Mutating a nanobody against an HrcA C-terminal domain-containing protein

The target is the heat-inducible transcription repressor HrcA C-terminal domain-containing protein from a Candidatus Parcubacteria bacterium.

Target sequence: MLTKRQEEILKKLIEDYVKLATPISSEFFEKRHKIGISPPTIRLEFQKLTQQGFLEKPYISSGRIPTDKGYRYFVDNLLEEKIFEIEKLIEEKVEEELKFLQNLMKSLAQISKSLILSYLKKEKMVLKEGWEEILKEPEFLNKESVFKFLDFLEEFEGEIEKLKLNSGIKIYIGKENPLKAGKDFTLIVSRMKILNKEGIFALFGPTRMDYNRNIGLIKSLRRYFEKTCQRRS

Starting nanobody binder, numbered sequentially along the chain: QVQLVESGGGLVQPGGSLRLSCAASGFTFRSFSFNWYRQVPGQGLEWVTSISIDGSTSYADSVKGRFTVSRDNPKSTVSLQMNSLKPEDTGVYYCMAITIVGKSRAHWGQGTQVTVSS

Predicted starting complex, target first:
């Protein structure tokens, strides 16, 4: 278990790294977060968090980045999820049900900076939005990373009926992913009624993800569809 | 066979303009989103712009207001109009197509050189 000081440092480091995509030094952290702790003390806490497996150095003489274990700790213990009003993301006067869903998915992709996938079980239909959002992220600035991500999507689509999803939201961070091609990415996935149809909603991105925003977005979407489904219970 | 062929690169002075073209063949053009990437000397690839199947566009902050991407479905071409060019725009520009329908696939062109130098 982490001390309250360690939790505050881990939380703020994760938030910085998600935003900046650059390893965080103790000197940079101290200047940025004026938490009344000297750089030597911050350096000691960084070392402790690294020894405990929550942080790592990506290369010699670098600052620190979160590990998958660090992100998992954040999601389980430090989450301050954002709440969204999904109704405000909906374009009025969209008449066709599928067009409505695609427009909503584009909005969700823009907000989450992620690729969004909806699966409608009866129709056996997969919809994807957000390529323009995900491809501009630092993790996708080379062809190999793009191909690895496409392999992940292909594996997910091929296994979508076999995934062991409970009634809640499932979050797979990096190496936690059950799919071989997903080990470098985060998947947030939920069974949900989408326009009164049985389905699966999934959000794909790098492990460097704003979990407060994206988990909050998926939870808000789930509540929205539950409210619009009068036969839930 | 799927092919993407870029053209329109060249040497231009700062402040000048170029129009890149990406000609696509061997697949159903309207079923793909298209992206432009550039490889800057000494760095990896940088995403520049995207155009989706419905014509929606997005741009990197470094090129917004200067670059315009478009697609011509009948001619199976994507164009990138580059205005107010800067030395930092120098690089090899790649057209990339990504499938929206069916299995997710990416196709890359061979690239075209853009050099912005006085």
């Amino acid at each position: 278990m982490l001390t309250k000081r360690q939790e505050e440092i881990l939380k703020k480091l994760i938030e910085d790294y998600v935003k900046l995509a650059t390893p965080i030094s103790s000197e940079f952290f101290e200047k940025r977060h004026k938490i009344g702790i000297s750089p030597p003390t911050i350096r000691l806490e960084f070392q402790k968090l690294t020894q405990q497996g929550f942080l790592e150095k990506p290369y010699i003489s670098s600052g620190r980045i979160p590990t998958d274990k660090g992100y998992r700790y954040f999601v389980d213990n430090l989450l301050e999820e954002k709440i969204f009003e999904i109704e405000k993301l909906i374009e009025e006067k969209v008449e066709e049900e599928l067009k409505f869903l695609q427009n909503l998915m584009k909005s969700l992709a823009q907000i989450s900076k992620s690729l969004i996938l909806s699966y409608l079980k009866k129709e056996k239909m997969v919809l994807k939005e957000g390529w323009e959002e995900i491809l501009k992220e630092p993790e996708f600035l080379n062809k190999e990373s793009v191909f690895k991500f496409l392999d992940f999507l292909e594996e997910f689509e091929g296994e979508i009926e076999k995934l062991k999803l409970n009634s809640g939201i499932k979050i797979y961070i990096g190496k936690e992913n059950p799919l071989k091609a997903g080990k470098d990415f985060t998947l947030i996935v939920s069974r949900m009624k989408i326009l009164n149809k049985e389905g699966i909603f999934a959000l794909f991105g790098p492990t460097r993800m704003d979990y407060n925003r994206n988990i909050g977005l998926i939870k808000s979407l789930r509540r929205y569809f539950e409210k619009t489904c009068q036969r839930r219970s | 066979q799927v092919q993407l062929v870029e053209s329109g690169g060249g040497l231009v002075q700062p402040g000048g303009s170029l129009r890149l073209s990406c000609a696509a063949s061997g697949f159903t053009f309207r079923s793909f989103s298209f992206n432009w990437y550039r490889q800057v000397p000494g760095q990896g690839l940088e995403w520049v712009t995207s155009i989706s199947i419905d014509g929606s566009t997005s741009y990197a902050d470094s090129v917004k207001g200067r670059f315009t991407v478009s697609r011509d479905n009948p001619k199976s071409t994507v164009s990138l109009q580059m205005n107010s060019l800067k030395p930092e725009d120098t690089g090899v520009y790649y057209c990339m197509a990504i499938t929206i329908v069916g299995k997710s696939r990416a196709h890359w062109g061979q690239g075209t050189q853009v050099t912005v130098s006085s």

Every structure and binding outcome here comes from prediction, not from measurement.

Do the binder mutations G102M and S104G sacrifice binding strength? Yes, a great deal of predicted strength is sacrificed. Both positions lie in CDR3, the third binding loop. G102 grazes target K128 and E157, while S104 lightly meets those two and target W131, L150 and L153. The variant cannot be placed reliably on the target, so its contacts are unknown. Methionine may crowd the loop and the new glycine may loosen it, but their effects cannot be separated. The starting sequence remains the working design.

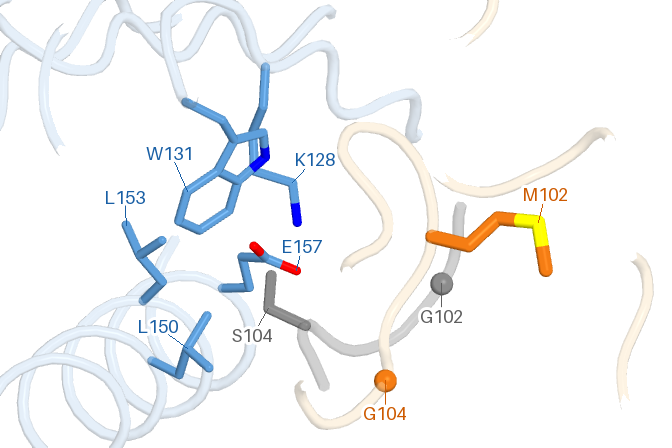
G102M and S104G, laid onto the earlier design's pose, with old side chains in gray, new ones in orange, and target K128, W131, L150, L153 and E157 in blue. These views use one predicted model apiece and draw its polar contacts as dashes; the text goes by what most predictions agree on, which may be fewer bonds.

Could you say whether, after S50L, S52N, I98Y and G102S, the binder attaches better than before? No, it is predicted to attach far less well, and the mutations are dropped. In the working design, CDR2 residues S50 and S52 sit by target E132, and I98 in CDR3 rests against target W131 and L150. No dependable binding position emerges for the variant. Tyrosine may be too bulky for that hydrophobic spot, though any of the four mutations could be responsible.

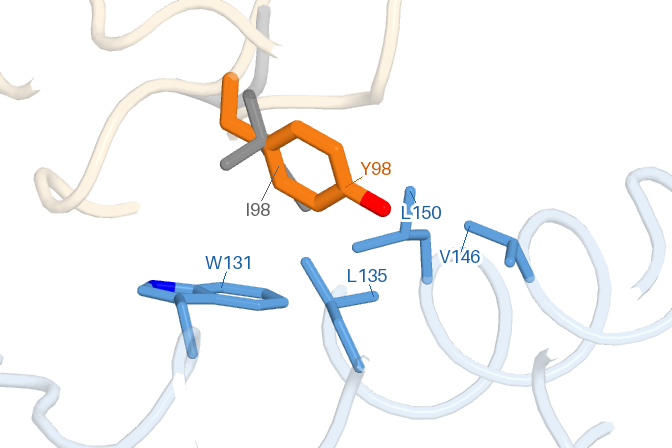
I98Y with target W131, L135, V146 and L150.

Is the interaction likely to be reinforced by S50D, S58T, S104R and A106V? No, the prediction is that it is badly undermined, so the working design stands. Beforehand, S50 and, more faintly, S58 meet target E132, while S104 and A106 skim the surface around target L150. The new contacts are uncertain. Aspartate could repel E132, and arginine could be hard to accommodate at 104, but neither is tested alone.

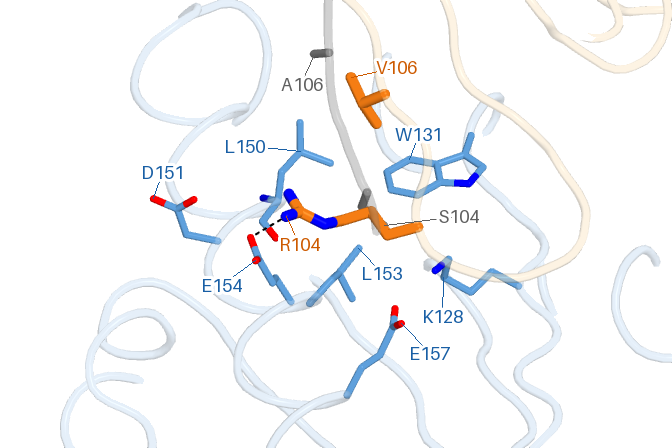
S104R and A106V with target residues including K128, W131, L150, E154 and E157.

Do D54V and S56N in CDR2 sacrifice binding strength? Yes, modelled strength falls sharply, and neither is kept. Binder D54 forms a salt bridge with target K106, which S56 also brushes. The variant has no trustworthy placement, but valine cannot pair with a positive charge, making the lost bridge a plausible cause.

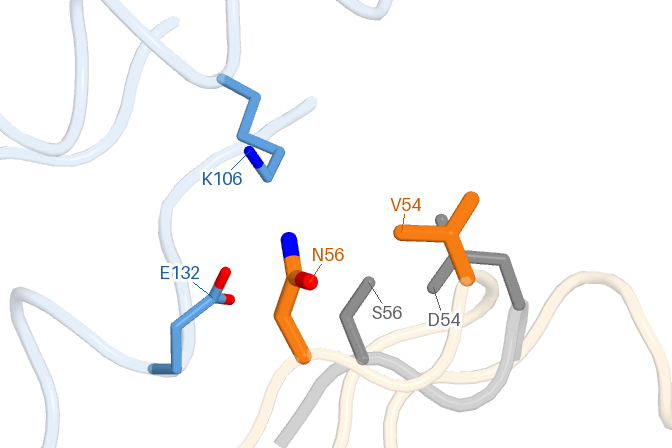
D54V and S56N with target K106 and E132.

After S50T, does the binder attach to the target better than before? No, it is expected to attach about as before, and serine stays. Threonine lies against target E132 just as serine does. This position apparently tolerates another small, neutral hydroxyl side chain, with no evident benefit from the extra methyl group.

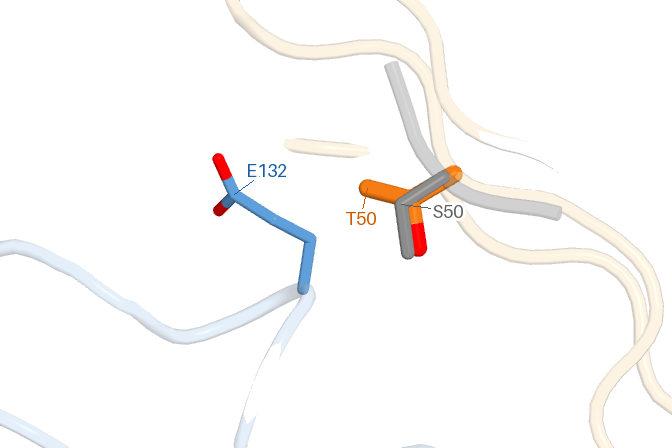
S50T with target E132.

Are S50D, S52F, I98T and I100V likely to reinforce the interaction? No, they greatly undermine it in the prediction and are discarded. The original serines lie by target E132, I98 nestles against target W131 and L150, and I100 grazes target K128 and W131. Where the variant would sit is unclear. An acid beside E132 and a smaller, more polar residue at 98 are both reasonable suspects, although this round isolates neither.

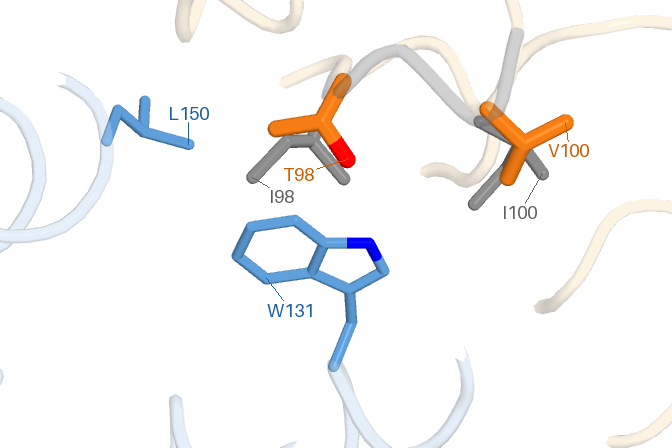
I98T and I100V, laid onto the earlier design's pose, with target W131 and L150.

Does G102Q on its own sacrifice binding strength? Yes, predicted strength is sacrificed, so glycine remains. G102 makes only glancing contact with target K128 and E157, yet with glutamine the binder no longer docks convincingly. This suggests that glycine matters for its small size or for the backbone shapes it allows.

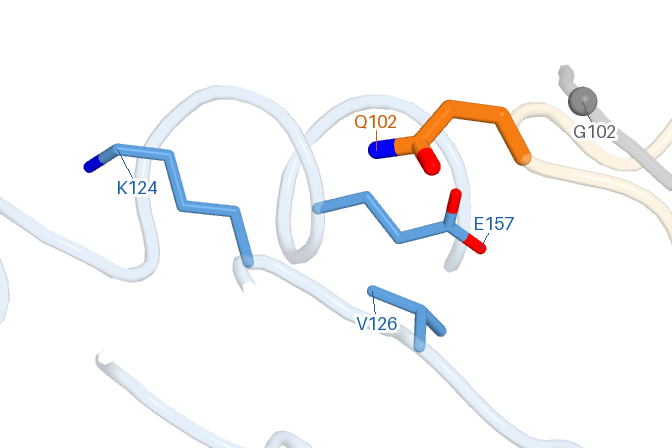
G102Q with target K124, V126 and E157.

Could you say whether D54L makes the binder attach better? No, it is computed to attach less well, and aspartate is retained. Leucine gives up the salt bridge to target K106 and finds no lasting contact in return. Elsewhere, binder Y37 loses its hydrogen bond to the backbone of target L135, and binder M96 loses its contact with that leucine. The backbone of binder S104 gains a hydrogen bond to target E157, and binder A106 settles against target L150, evidently without making up the difference. The charge pair may help hold the whole binder in position.

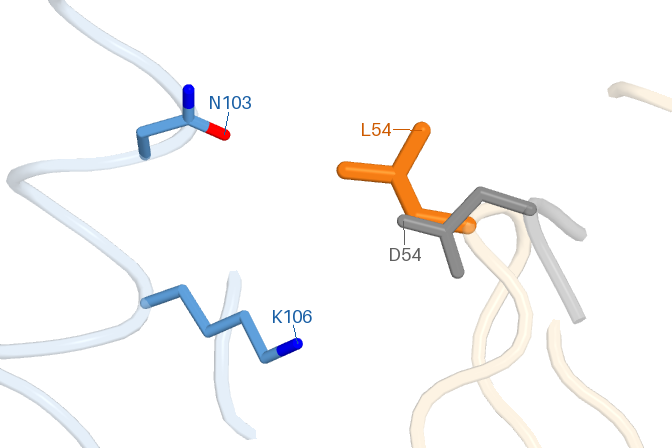
D54L with target N103 and K106.

Is the interaction likely to be reinforced by V101Q in CDR3? Yes, it is predicted to be reinforced, and Q101 enters the working design. Neither valine nor glutamine makes a consistent target contact at this stage, so the contacts do not explain the gain.

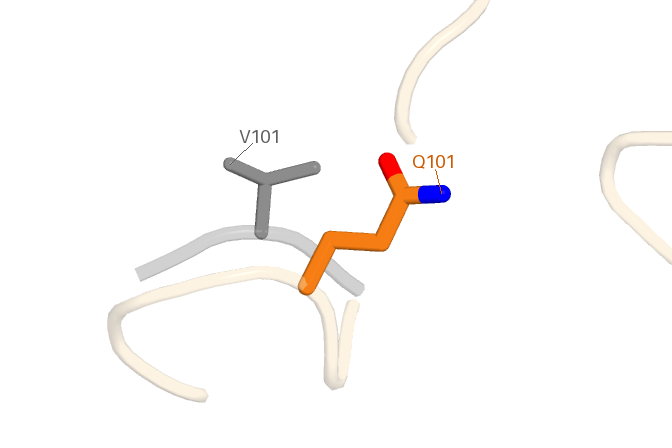
V101Q, with no target residue near enough to draw.

Does S104P sacrifice binding strength? No, modelled strength improves, and proline is carried forward. In the current working design, binder S104 hydrogen-bonds to target K128. Proline trades that bond for close contact with L150, L153 and E154 on a target helix. Its compact, nonpolar ring probably suits the leucines and may stiffen CDR3. That reading also fits the poor showing of the combinations carrying flexible glycine or long, charged arginine here.

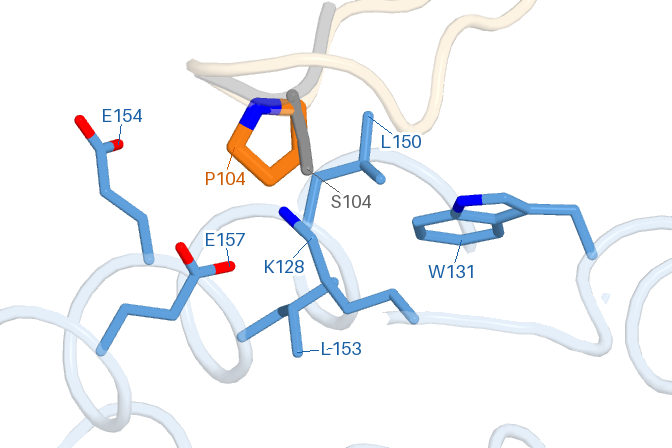
S104P with target K128, W131, L150, L153, E154 and E157.

After S31D, N35H, I100V and R105V, does the binder attach better than before? Yes, it is predicted to attach better, and all four join the working design. In CDR1, N35 only brushes target L135, whereas the larger histidine ring rests against it. Position 31 has no regular target contact either way. In CDR3, V100 keeps the isoleucine's backbone hydrogen bond to target K128 and its contacts with K128 and W131, while position 105 still just skims target L150. H35 shows the clearest contact change, but cannot be credited apart from the others.

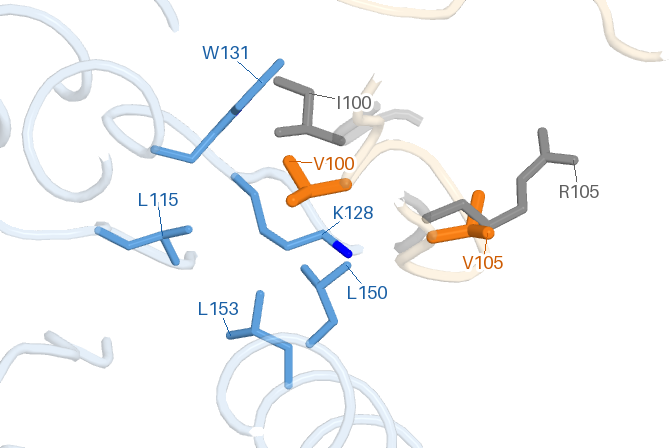
I100V and R105V with target L115, K128, W131, L150 and L153.

Is I53K in CDR2 likely to reinforce the interaction? No, the prediction leaves it about as it is, and isoleucine stays. Neither side chain engages the target consistently, which may be why so different a chemistry matters so little.

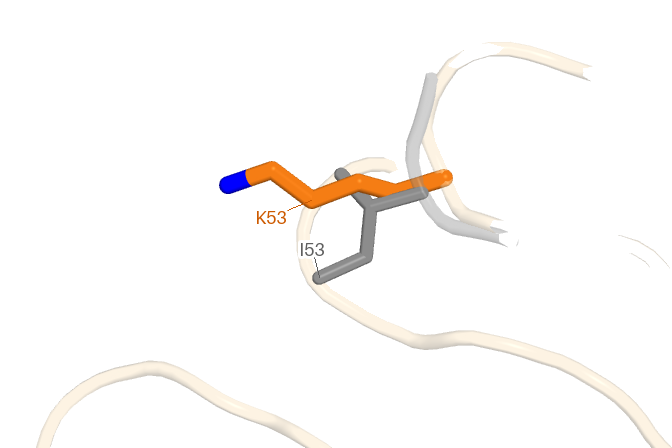
I53K, with no target residue close enough to show.

Do S52H and T99I sacrifice binding strength? No, computed strength improves, and both are adopted. S52 only grazes target E132, but the longer histidine hydrogen-bonds to target E129. T99 has no stable contact, whereas I99 makes a hydrogen bond through its backbone to target W131.

The neighboring CDR3 contacts shift too. Binder Q101 now lies against target L127 and K128 and hydrogen-bonds to the K128 backbone. Binder V100 gives up its bond and packing with K128, and binder K103 loses its packing against target E154. The loop seems to reseat along the target's strand, though which mutation drives the gain is unresolved.

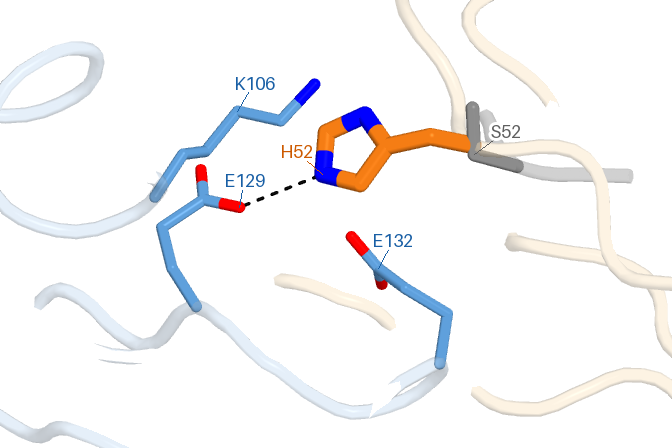
S52H with target K106, E129 and E132.

Could you say whether the binder attaches better after G102R? No, it is expected to attach far less well, and the mutation is rejected. The backbone of G102 now hydrogen-bonds to target K128, which arginine hardly reaches. The bond from binder I99 to target W131 also disappears, as does the packing of binder Q101 against target L127 and K128. As with glutamine, a side chain here probably disturbs the loop's fit.

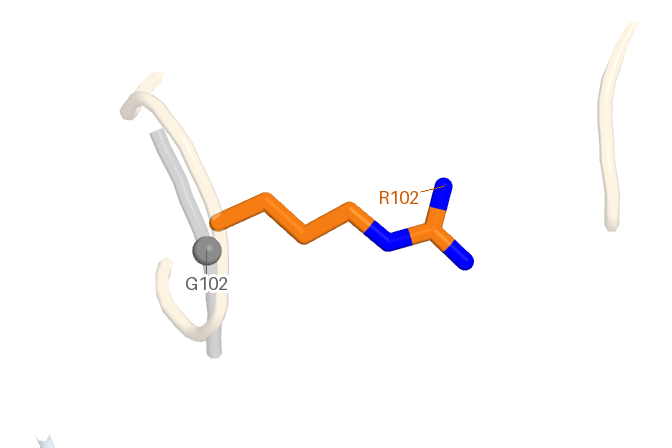
G102R, with no target residue within drawing range.

The best design overall carries S31D, N35H, S52H, T99I, I100V, V101Q, S104P and R105V. It is predicted to bind far better than the starting nanobody, and its interface is modelled with confidence.

Final sequence: QVQLVESGGGLVQPGGSLRLSCAASGFTFRDFSFHWYRQVPGQGLEWVTSIHIDGSTSYADSVKGRFTVSRDNPKSTVSLQMNSLKPEDTGVYYCMAIIVQGKPVAHWGQGTQVTVSS

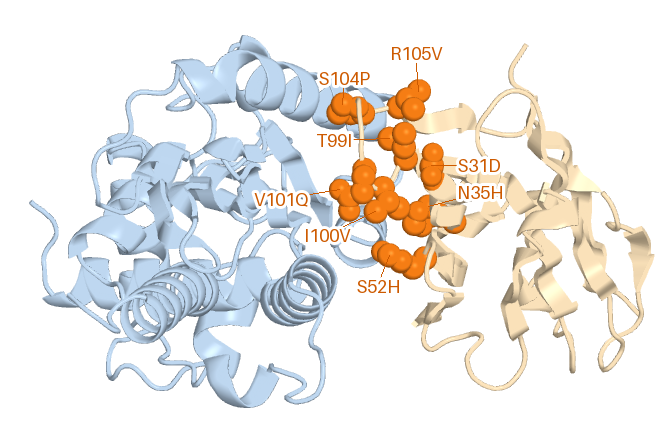
The final complex, with the target in pale blue, the binder in pale orange, and side chains that differ from the start as orange spheres.

What does this target want from a binder? The predictions favor nonpolar cover for target W131, L135, L150 and L153, supplied by binder M96, I98, V100 and P104, with the H35 ring alongside. Among these, proline at 104 is the one shown to help on its own. Large framework side chains extend the interface: binder Y37 and L45 meet target L141, W47 meets target K136, and W108 meets target K143 and F147. Y37 also hydrogen-bonds to the backbone of target L135.

Around that core, the predictions favor matched polar partners: an acid at binder 54 for target K106, a lysine at 103 for target E154, and a hydrogen-bonding histidine at 52 for target E129. They also favor a CDR3 lying close along target L127 and K128, with glutamine at 101, glycine at 102, and the backbone at 99 bonded to target W131.

The clearest things to avoid are replacing G102 and exchanging D54 for a hydrophobic residue. Tyrosine or threonine at 98 and leucine or aspartate at 50 also look risky, though they appear only alongside other mutations. S50T and I53K are tolerated but bring no predicted gain.